The target was a penicillinase repressor from Halobacteria, or possibly a single domain of that protein. The site, addressed here by a nanobody (VHH), was a largely helical surface that brought together residues from near both ends of the target chain.

Target sequence: MTMRDQIWNAALEQLVAKGKFKAAEVMDELDLSERQRQTVRRTLRQLEEQGWLSRESKQSGIWRLGKKGRMLLNVSEDTIDESRE

Starting nanobody sequence: QVQLVESGGGLVQAGGSLRLSCTASGRTSSIKYMAWFRQAPGKERDRVSAIFLDEGVTWYHDSVKGRFTISRDNAKNTVYLQMNSLKPEDTAVYYCAADEYLLILLQGNPKYWGQGTQVTVSS

Computed backbone of the complex, before any changes:
Amino acid sequence: MTMRDQIWNAALEQLVAKGKFKAAEVMDELDLSERQRQTVRRTLRQLEEQGWLSRESKQSGIWRLGKKGRMLLNVSEDTIDESRE
Amino acid sequence: QVQLVESGGGLVQAGGSLRLSCTASGRTSSIKYMAWFRQAPGKERDRVSAIFLDEGVTWYHDSVKGRFTISRDNAKNTVYLQMNSLKPEDTAVYYCAADEYLLILLQGNPKYWGQGTQVTVSS
């Protein structure tokens, strides 16, 4: 798997478990160093642009499922729901 | 390579319960996720549930939430699917699947599949 796929897979794990994540959690899961932070953030922005992820604003550090991500996980198409269990 | 063997399928009346098992053998250190899929006659294979083998985090398709429970016994390399409150629409061949990556598994392209076990729910 590419670095992009590894980042997306780690994000997906956090989304399944908690419904949201921060970039630091993906970096910790993948045992990535601070010098890779920009690569991680760029990848997350690409996933957002493609519809897999979303944020309340581009300044937010909290990532949630985008429309495509909700379809992948078969979650309601209403707004992203943080009360998932 | 990894081999997956399902068991526990059968015929049950609506409202009944069944427990499926899937045992992994071979190079099981290469898998981190296991899942159940099902395929009803004339339909595409669909995701049912998945489990993170190391952490025990679970995922469920909305159609089975509250009725099905996935669990694991890592000492036996086995996952279970407890199916309660069964409905005729749950009738399908149930497949065990495994992969190193959750993304690949939930996209329906896992590296390893079992042979499947039939579940038939009569009204």

Residues were numbered sequentially along each chain, without an antibody numbering scheme. The site included a helical stretch from Asp5 to Ala17, along with Leu72, Leu73 and the loop that followed them. All structures and binding changes described here were predicted by computation, and none was observed experimentally. Each candidate was made from, and compared with, the best design up to that point, called the baseline.

## Candidate 1: Tyr101→Asp

The CDR3 change Tyr101→Asp was predicted to be harmful. The tyrosine had rested against target Met1 and Asn9, whereas the aspartate variant could not be placed on the target with confidence. A short, charged side chain probably made a poor substitute for the broad face of an aromatic ring. The starting design remained the baseline.

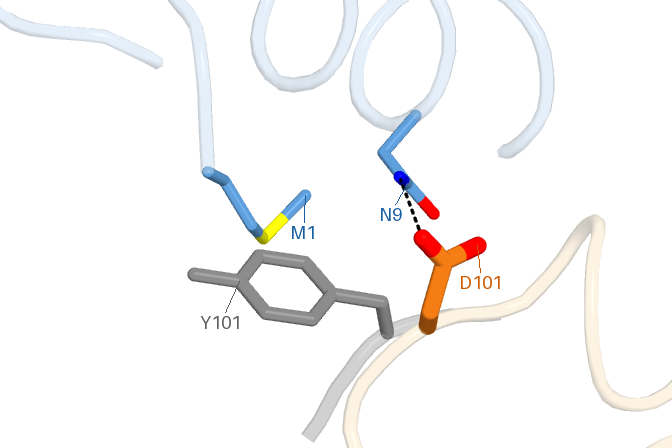
Tyr101→Asp beside target Met1 and Asn9, with the old side chain in gray, the new one in orange and target residues in blue. These views use one predicted model apiece and draw its polar contacts as dashes; a bond that most other predictions lack is treated as absent in the text.

## Candidate 2: Trp59→Leu

Tested in CDR2, Trp59→Leu was predicted to be very helpful. Tryptophan had packed against target Val16 and Leu73 and formed a hydrogen bond to the Leu73 backbone, while leucine only grazed Val16, Leu73 and Val75. The contacts alone therefore did not explain the gain, although removing the bulky indole may have let the surrounding interface settle more comfortably. Leu59 was carried forward.

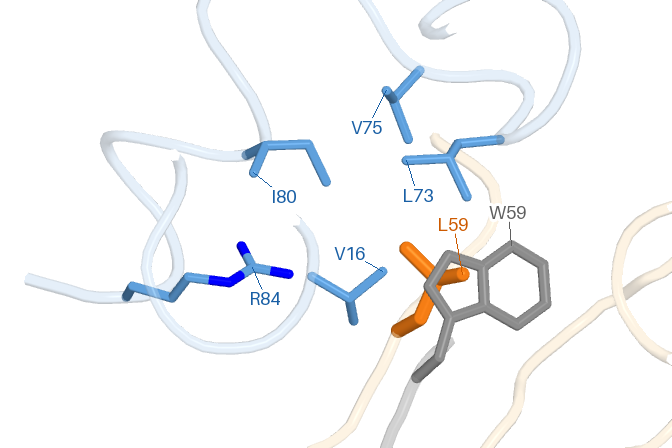
Trp59→Leu with target Val16, Leu73, Val75, Ile80 and Arg84.

## Candidate 3: Val57→Ala and Tyr101→Phe

Together, Val57→Ala in CDR2 and Tyr101→Phe in CDR3 were predicted to be harmful. Valine had covered target Val16 and Ala17, but the smaller alanine scarcely reached Val16. Phenylalanine preserved the packing against target Met1 and Asn9. Lost nonpolar contact at position 57 seemed the likelier cause, though this pairing could not separate the changes. Neither was kept.

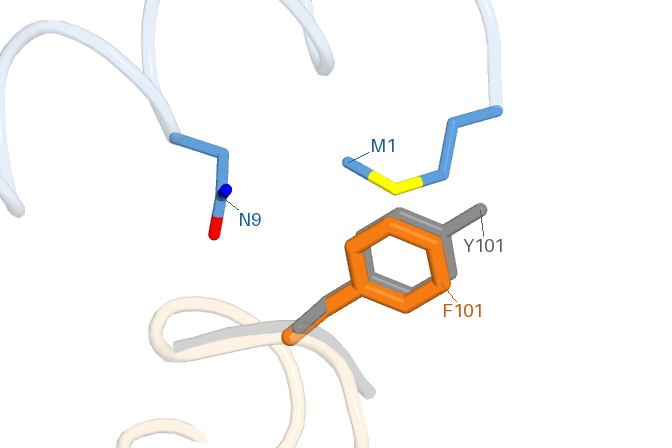
Tyr101→Phe next to target Met1 and Asn9.

## Candidate 4: Ile104→Arg

Ile104→Arg, in CDR3, was predicted to be helpful. Neither side chain made a persistent contact with the target, but the neighbouring binder residue Leu103 gained packing against target Asp5. The benefit may thus have been indirect, through a small adjustment of the loop or a longer-range attraction between arginine and the acidic target. Arg104 joined the baseline.

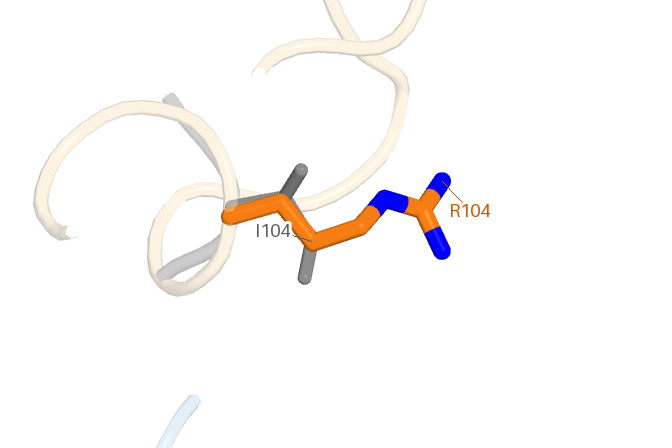
Ile104→Arg, with no target residue near enough to be drawn.

## Candidate 5: Leu103→Lys and Leu106→Asn

The CDR3 pair Leu103→Lys and Leu106→Asn was predicted to be very harmful. Leu103 had lain against target Asp5, Trp8, Asn9 and Leu12, with a backbone hydrogen bond to Asn9, while Leu106 had contacted target Leu12, Leu72 and Leu73. No reliable binding arrangement emerged for the variant. Burying charged and polar groups on this largely hydrophobic patch was presumably costly, although the share of each change was unknown. Both leucines stayed.

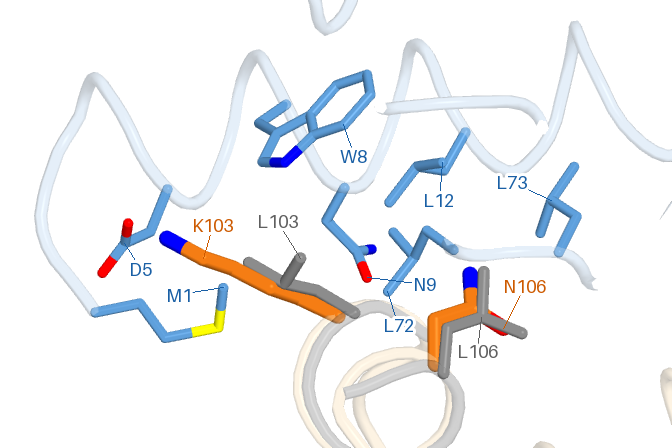
Leu103→Lys and Leu106→Asn laid onto the baseline pose, with target residues including Trp8, Asn9, Leu12, Leu72 and Leu73.

## Candidate 6: Val57→Thr

In CDR2, Val57→Thr was predicted to be strongly harmful. Threonine still packed against target Val16 and Ala17, and binder Arg47 even gained a hydrogen bond to the backbone of target Leu73, so no lost contact accounted for the result. Threonine resembles valine in shape but carries a hydroxyl in place of a methyl group, which may have been unfavorable against these nonpolar neighbours. Val57 was retained.

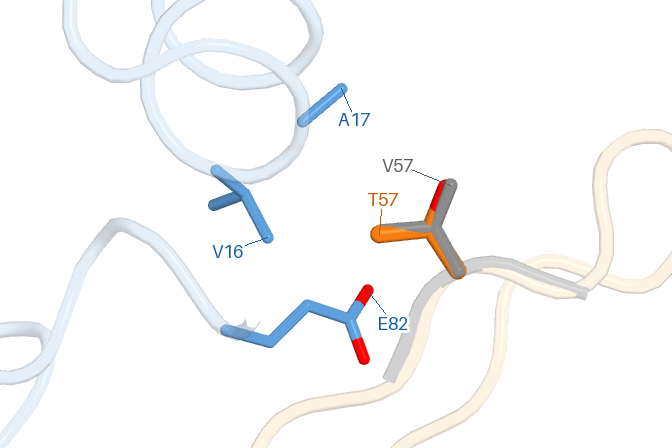
Val57→Thr with target Val16, Ala17 and Glu82.

## Candidate 7: Tyr33→Lys and Leu106→Val

Combining Tyr33→Lys in CDR1 with Leu106→Val in CDR3 was predicted to be helpful. Lysine kept the packing against target Glu13 and replaced the tyrosine's hydrogen bond with a salt bridge. Valine no longer reached target Leu12 but stayed against Leu72 and Leu73. Elsewhere, binder Arg47 gained packing with target Leu73 and a hydrogen bond to its backbone, and binder Leu102 gained a backbone hydrogen bond to Glu13. Charge pairing was a plausible contributor, but neither change was tested alone. Both entered the baseline.

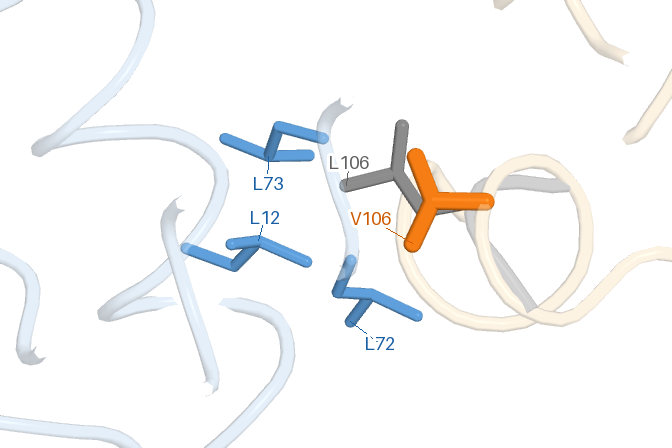
Leu106→Val with target Leu12, Leu72 and Leu73.

## Candidate 8: Leu102→Gly

Leu102→Gly was predicted to be highly harmful. This CDR3 leucine had packed against target Leu12, Glu13 and Val16 and made backbone hydrogen bonds to Asn9 and Glu13. With glycine, the position of the nanobody became uncertain. Removing the side chain probably both emptied a hydrophobic contact and loosened the backbone that formed those bonds. The change was discarded.

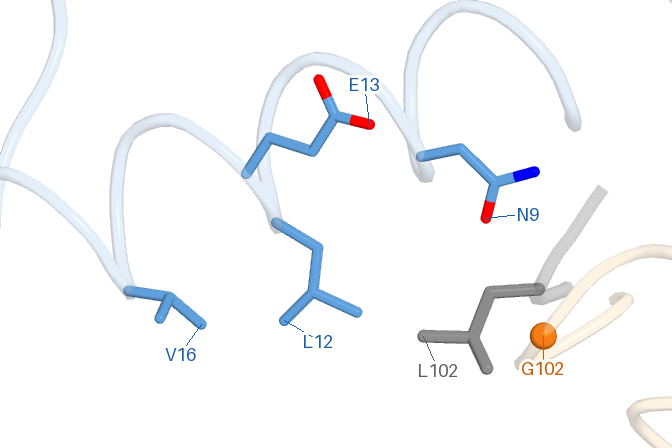
Leu102→Gly beside target Asn9, Leu12, Glu13 and Val16.

## Candidate 9: Leu59→Arg

The change Leu59→Arg was predicted to be very harmful. Leucine had only brushed target Val16, Leu73, Val75 and Arg84, whereas arginine packed against Val16 and Val75. However, binder Arg47 lost its hydrogen bond and packing with target Leu73, and binder Phe52 lost contact with target Glu13. A long, charged side chain among nonpolar residues appeared to disturb the surrounding interface. The baseline kept Leu59.

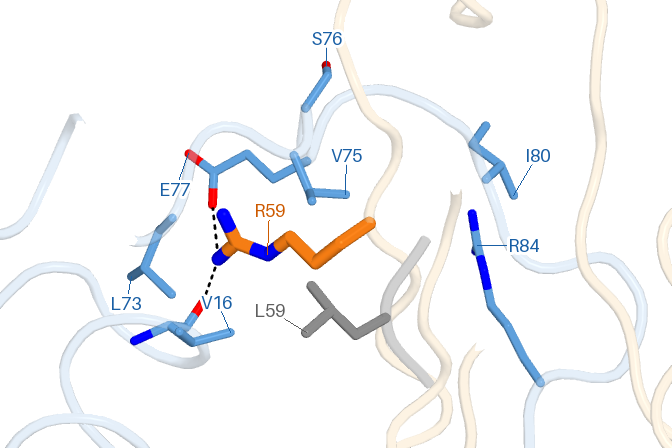
Leu59→Arg with target residues including Val16, Leu73, Val75 and Arg84.

## Candidate 10: Thr58→Glu

Thr58→Glu, in CDR2, was predicted to be harmless, leaving binding about the same. Threonine had made a backbone hydrogen bond to target Arg84, while glutamate had no lasting contact, and binder Arg47 also lost its packing against target Leu73. These interactions apparently contributed little, or their loss was offset. Without a gain, the change was not adopted.

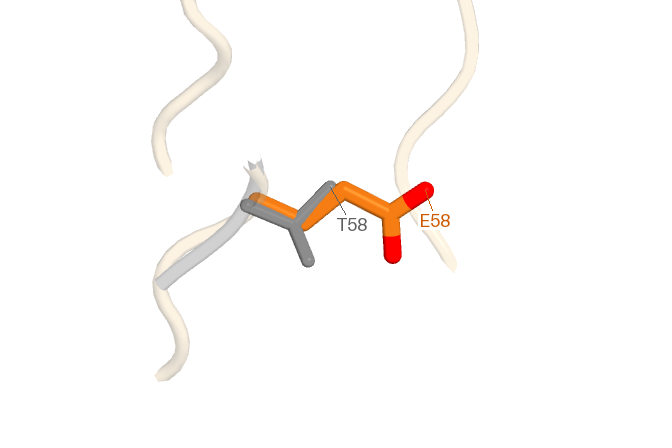
Thr58→Glu, with no target residue within drawing distance.

## Candidate 11: Phe52→Met

The CDR2 change Phe52→Met was predicted to be neither helpful nor harmful. Methionine packed against target Glu13 and Val16, as phenylalanine had. This suggested that a flexible nonpolar side chain of similar volume could stand in for the ring. Phe52 remained in the baseline.

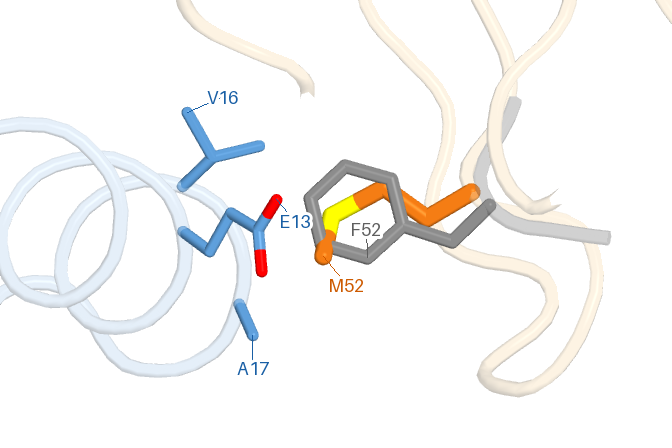
Phe52→Met next to target Glu13, Val16 and Ala17.

## Candidate 12: Leu59→Glu and Tyr101→Glu

Introduced together, Leu59→Glu and Tyr101→Glu were predicted to be severely harmful. Leu59 had lightly touched a mostly nonpolar area around target Val16 and Leu73, and Tyr101 had packed against target Met1 and Asn9. The variant yielded no dependable model of the complex. Both changes put negative charge near an already acidic target, and either could have been responsible. Both were dropped.

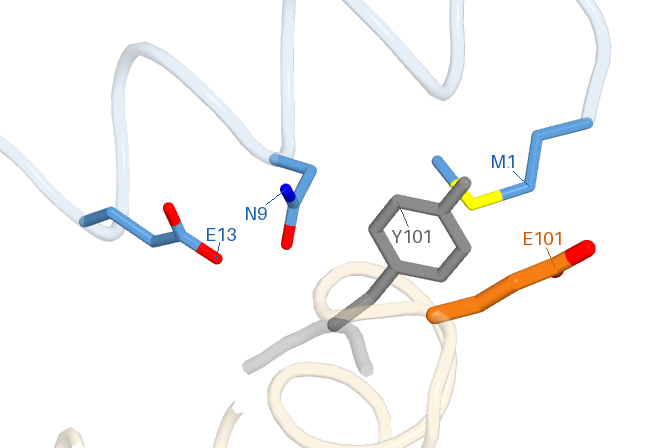
Tyr101→Glu laid onto the baseline pose, with target Met1, Asn9 and Glu13.

## Candidate 13: Tyr101→Phe

On its own, Tyr101→Phe was predicted to be harmless, with no clear gain. Packing against target Met1 and Asn9 persisted, suggesting that the ring mattered more than the hydroxyl. The result also pointed to Val57→Ala as the liability in candidate 3, although the baseline had changed in between. Tyr101 was kept.

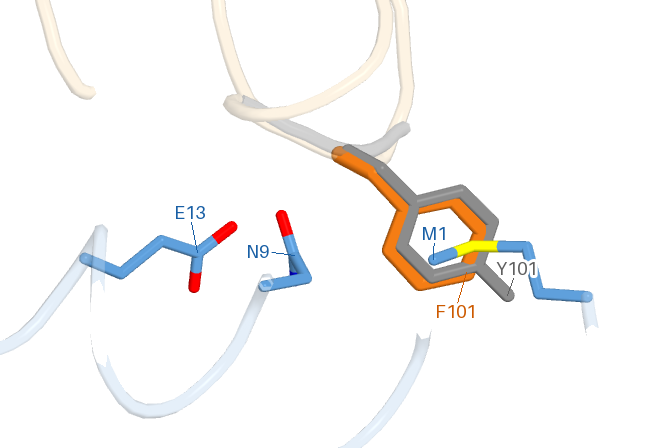
Tyr101→Phe with target Met1, Asn9 and Glu13.

## Candidate 14: Leu103→Asn

In CDR3, Leu103→Asn was predicted to be very harmful. Asparagine maintained the packing and backbone hydrogen bond with target Asn9 but gave up the contacts with Asp5, Trp8 and Leu12. Binder Arg47 also lost its interactions with target Leu73. The backbone bond thus seemed insufficient without a hydrophobic side chain covering the adjacent helix surface. Leu103 stayed in place.

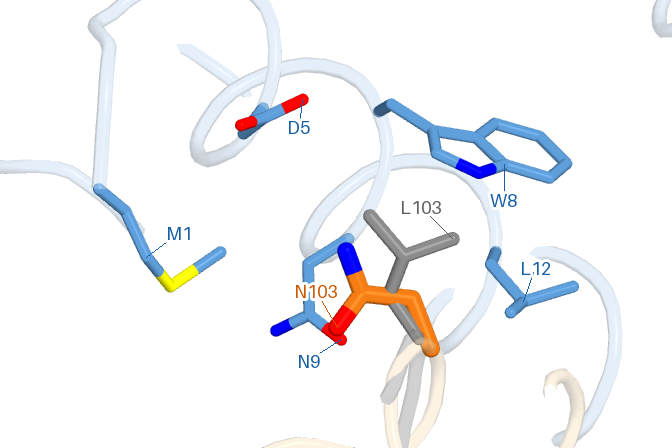
Leu103→Asn with target Met1, Asp5, Trp8, Asn9 and Leu12.

## Candidate 15: Phe52→Pro and Tyr101→Glu

The combination of Phe52→Pro and Tyr101→Glu was predicted to be strongly harmful. Proline lost the contacts with target Glu13 and Val16, while glutamate touched target Met1 and hydrogen-bonded to Asn9. The nanobody shifted, so that its Val57 met target Val75 and its Tyr60 and Asp62 formed backbone-to-backbone hydrogen bonds with target Asn74 and Met71, respectively. Meanwhile, binder Lys33 stopped packing against Glu13, and binder Arg47 lost its bonds to the backbone of target Leu72 and Leu73. The new contacts evidently did not compensate, though neither change could be singled out. The baseline was unchanged.

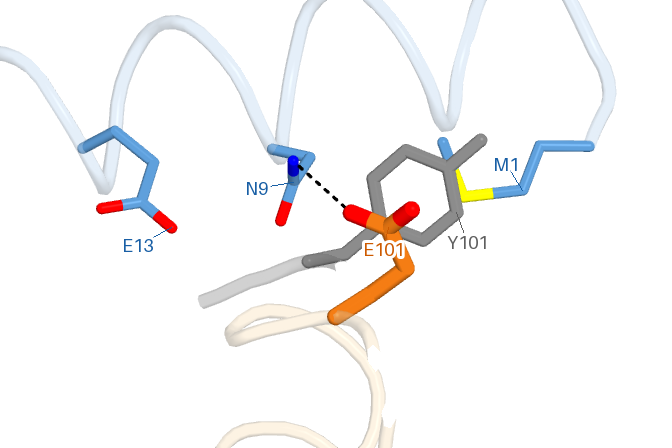
Tyr101→Glu beside target Met1, Asn9 and Glu13.

## Candidate 16: Phe52→Trp and Leu59→Ile

Phe52→Trp with Leu59→Ile, both in CDR2, was predicted to be highly harmful. Tryptophan kept contact with target Val16 but not Glu13, and isoleucine only skimmed target Val16 and Leu73. Binder Val57 lost its packing against target Val16 and Ala17. Although both changes preserved hydrophobic character, the larger ring or the altered branching may have displaced that part of the loop. Neither was carried forward.

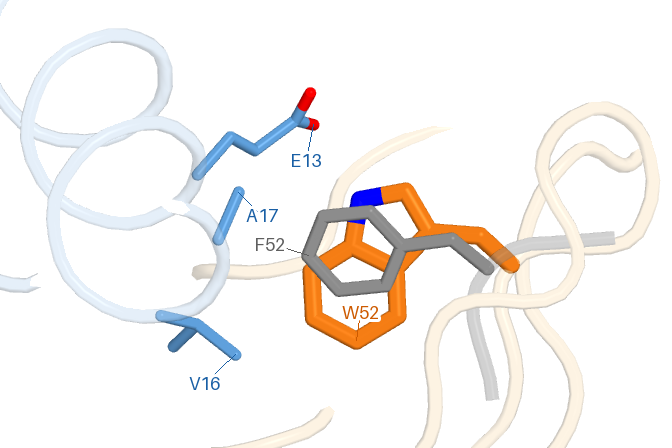
Phe52→Trp with target Glu13, Val16 and Ala17.

## Candidate 17: Leu59→Trp and Leu102→Pro

Pairing Leu59→Trp with Leu102→Pro was predicted to be very harmful. Leu59 had made light contacts near target Leu73, and Leu102 had engaged the target helix from Asn9 to Val16, but the variant had no well-defined placement. Tryptophan had already been less favorable at position 59, and proline, which constrains the backbone and lacks an amide hydrogen, may have disrupted hydrogen bonding at position 102. Their separate effects were unresolved, and both were rejected.

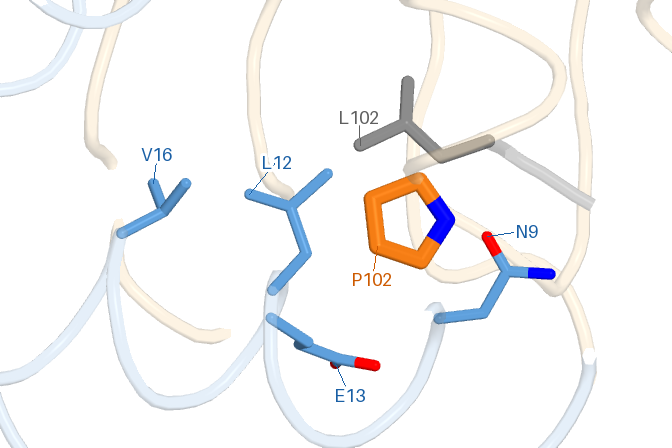
Leu102→Pro next to target Asn9, Leu12, Glu13 and Val16.

## Candidate 18: Leu102→Asp

The single change Leu102→Asp was predicted to be severely harmful. Where leucine had packed against target Leu12, Glu13 and Val16, aspartate left the complex without a trustworthy arrangement. Its carboxylate would probably have faced both nonpolar surroundings and repulsion from Glu13. As with glycine, the result suggested a need for hydrophobic bulk here, and Leu102 was retained.

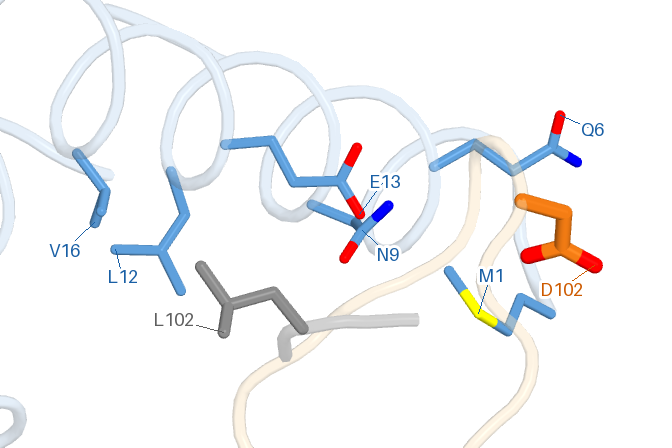
Leu102→Asp laid onto the baseline pose, with target residues including Asn9, Leu12, Glu13 and Val16.

## Final design and predicted preferences

The best design was candidate 7, which carried Tyr33→Lys, Trp59→Leu, Ile104→Arg and Leu106→Val. It was predicted to bind far better than the starting nanobody, and its interface was modelled with confidence.

Final nanobody sequence: QVQLVESGGGLVQAGGSLRLSCTASGRTSSIKKMAWFRQAPGKERDRVSAIFLDEGVTLYHDSVKGRFTISRDNAKNTVYLQMNSLKPEDTAVYYCAADEYLLRLVQGNPKYWGQGTQVTVSS

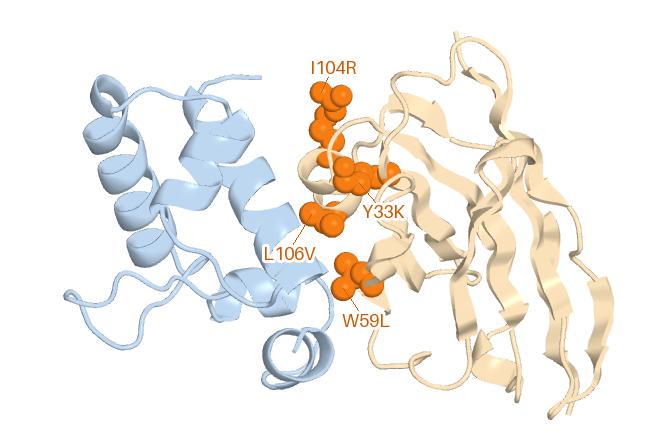
The final complex, with the target in pale blue, the nanobody in pale orange and side chains that differ from the start as orange spheres.

The predictions favored a hydrophobic CDR3 laid along the target helix. Binder Leu102 and Leu103 appeared central, together covering target Trp8, Leu12 and Val16 while making backbone hydrogen bonds to Asn9 and Glu13. An aromatic ring, tyrosine or phenylalanine, suited binder position 101, and arginine was preferred to isoleucine at 104 despite having no stable contact. Lysine at 33, opposite target Glu13, and valine at 106, against target Leu72 and Leu73, were favored as a pair.

In CDR2, the predictions favored closely fitted nonpolar side chains around target Val16 and Ala17: phenylalanine or methionine at 52, valine at 57 and leucine at 59. Binder framework residues Arg47, His61, Asp62 and Lys65 extended the interface across the target segment from Leu72 to Thr79, but were never varied. The models argued against glycine or aspartate at 102, polar replacements at 57 and 103, negative charge at 101, and bulky or charged residues at 59, where closer contact did not mean better predicted binding. Prolines at 52 and 102, tryptophan at 52 and isoleucine at 59 also warranted caution, although each was tested only alongside another change.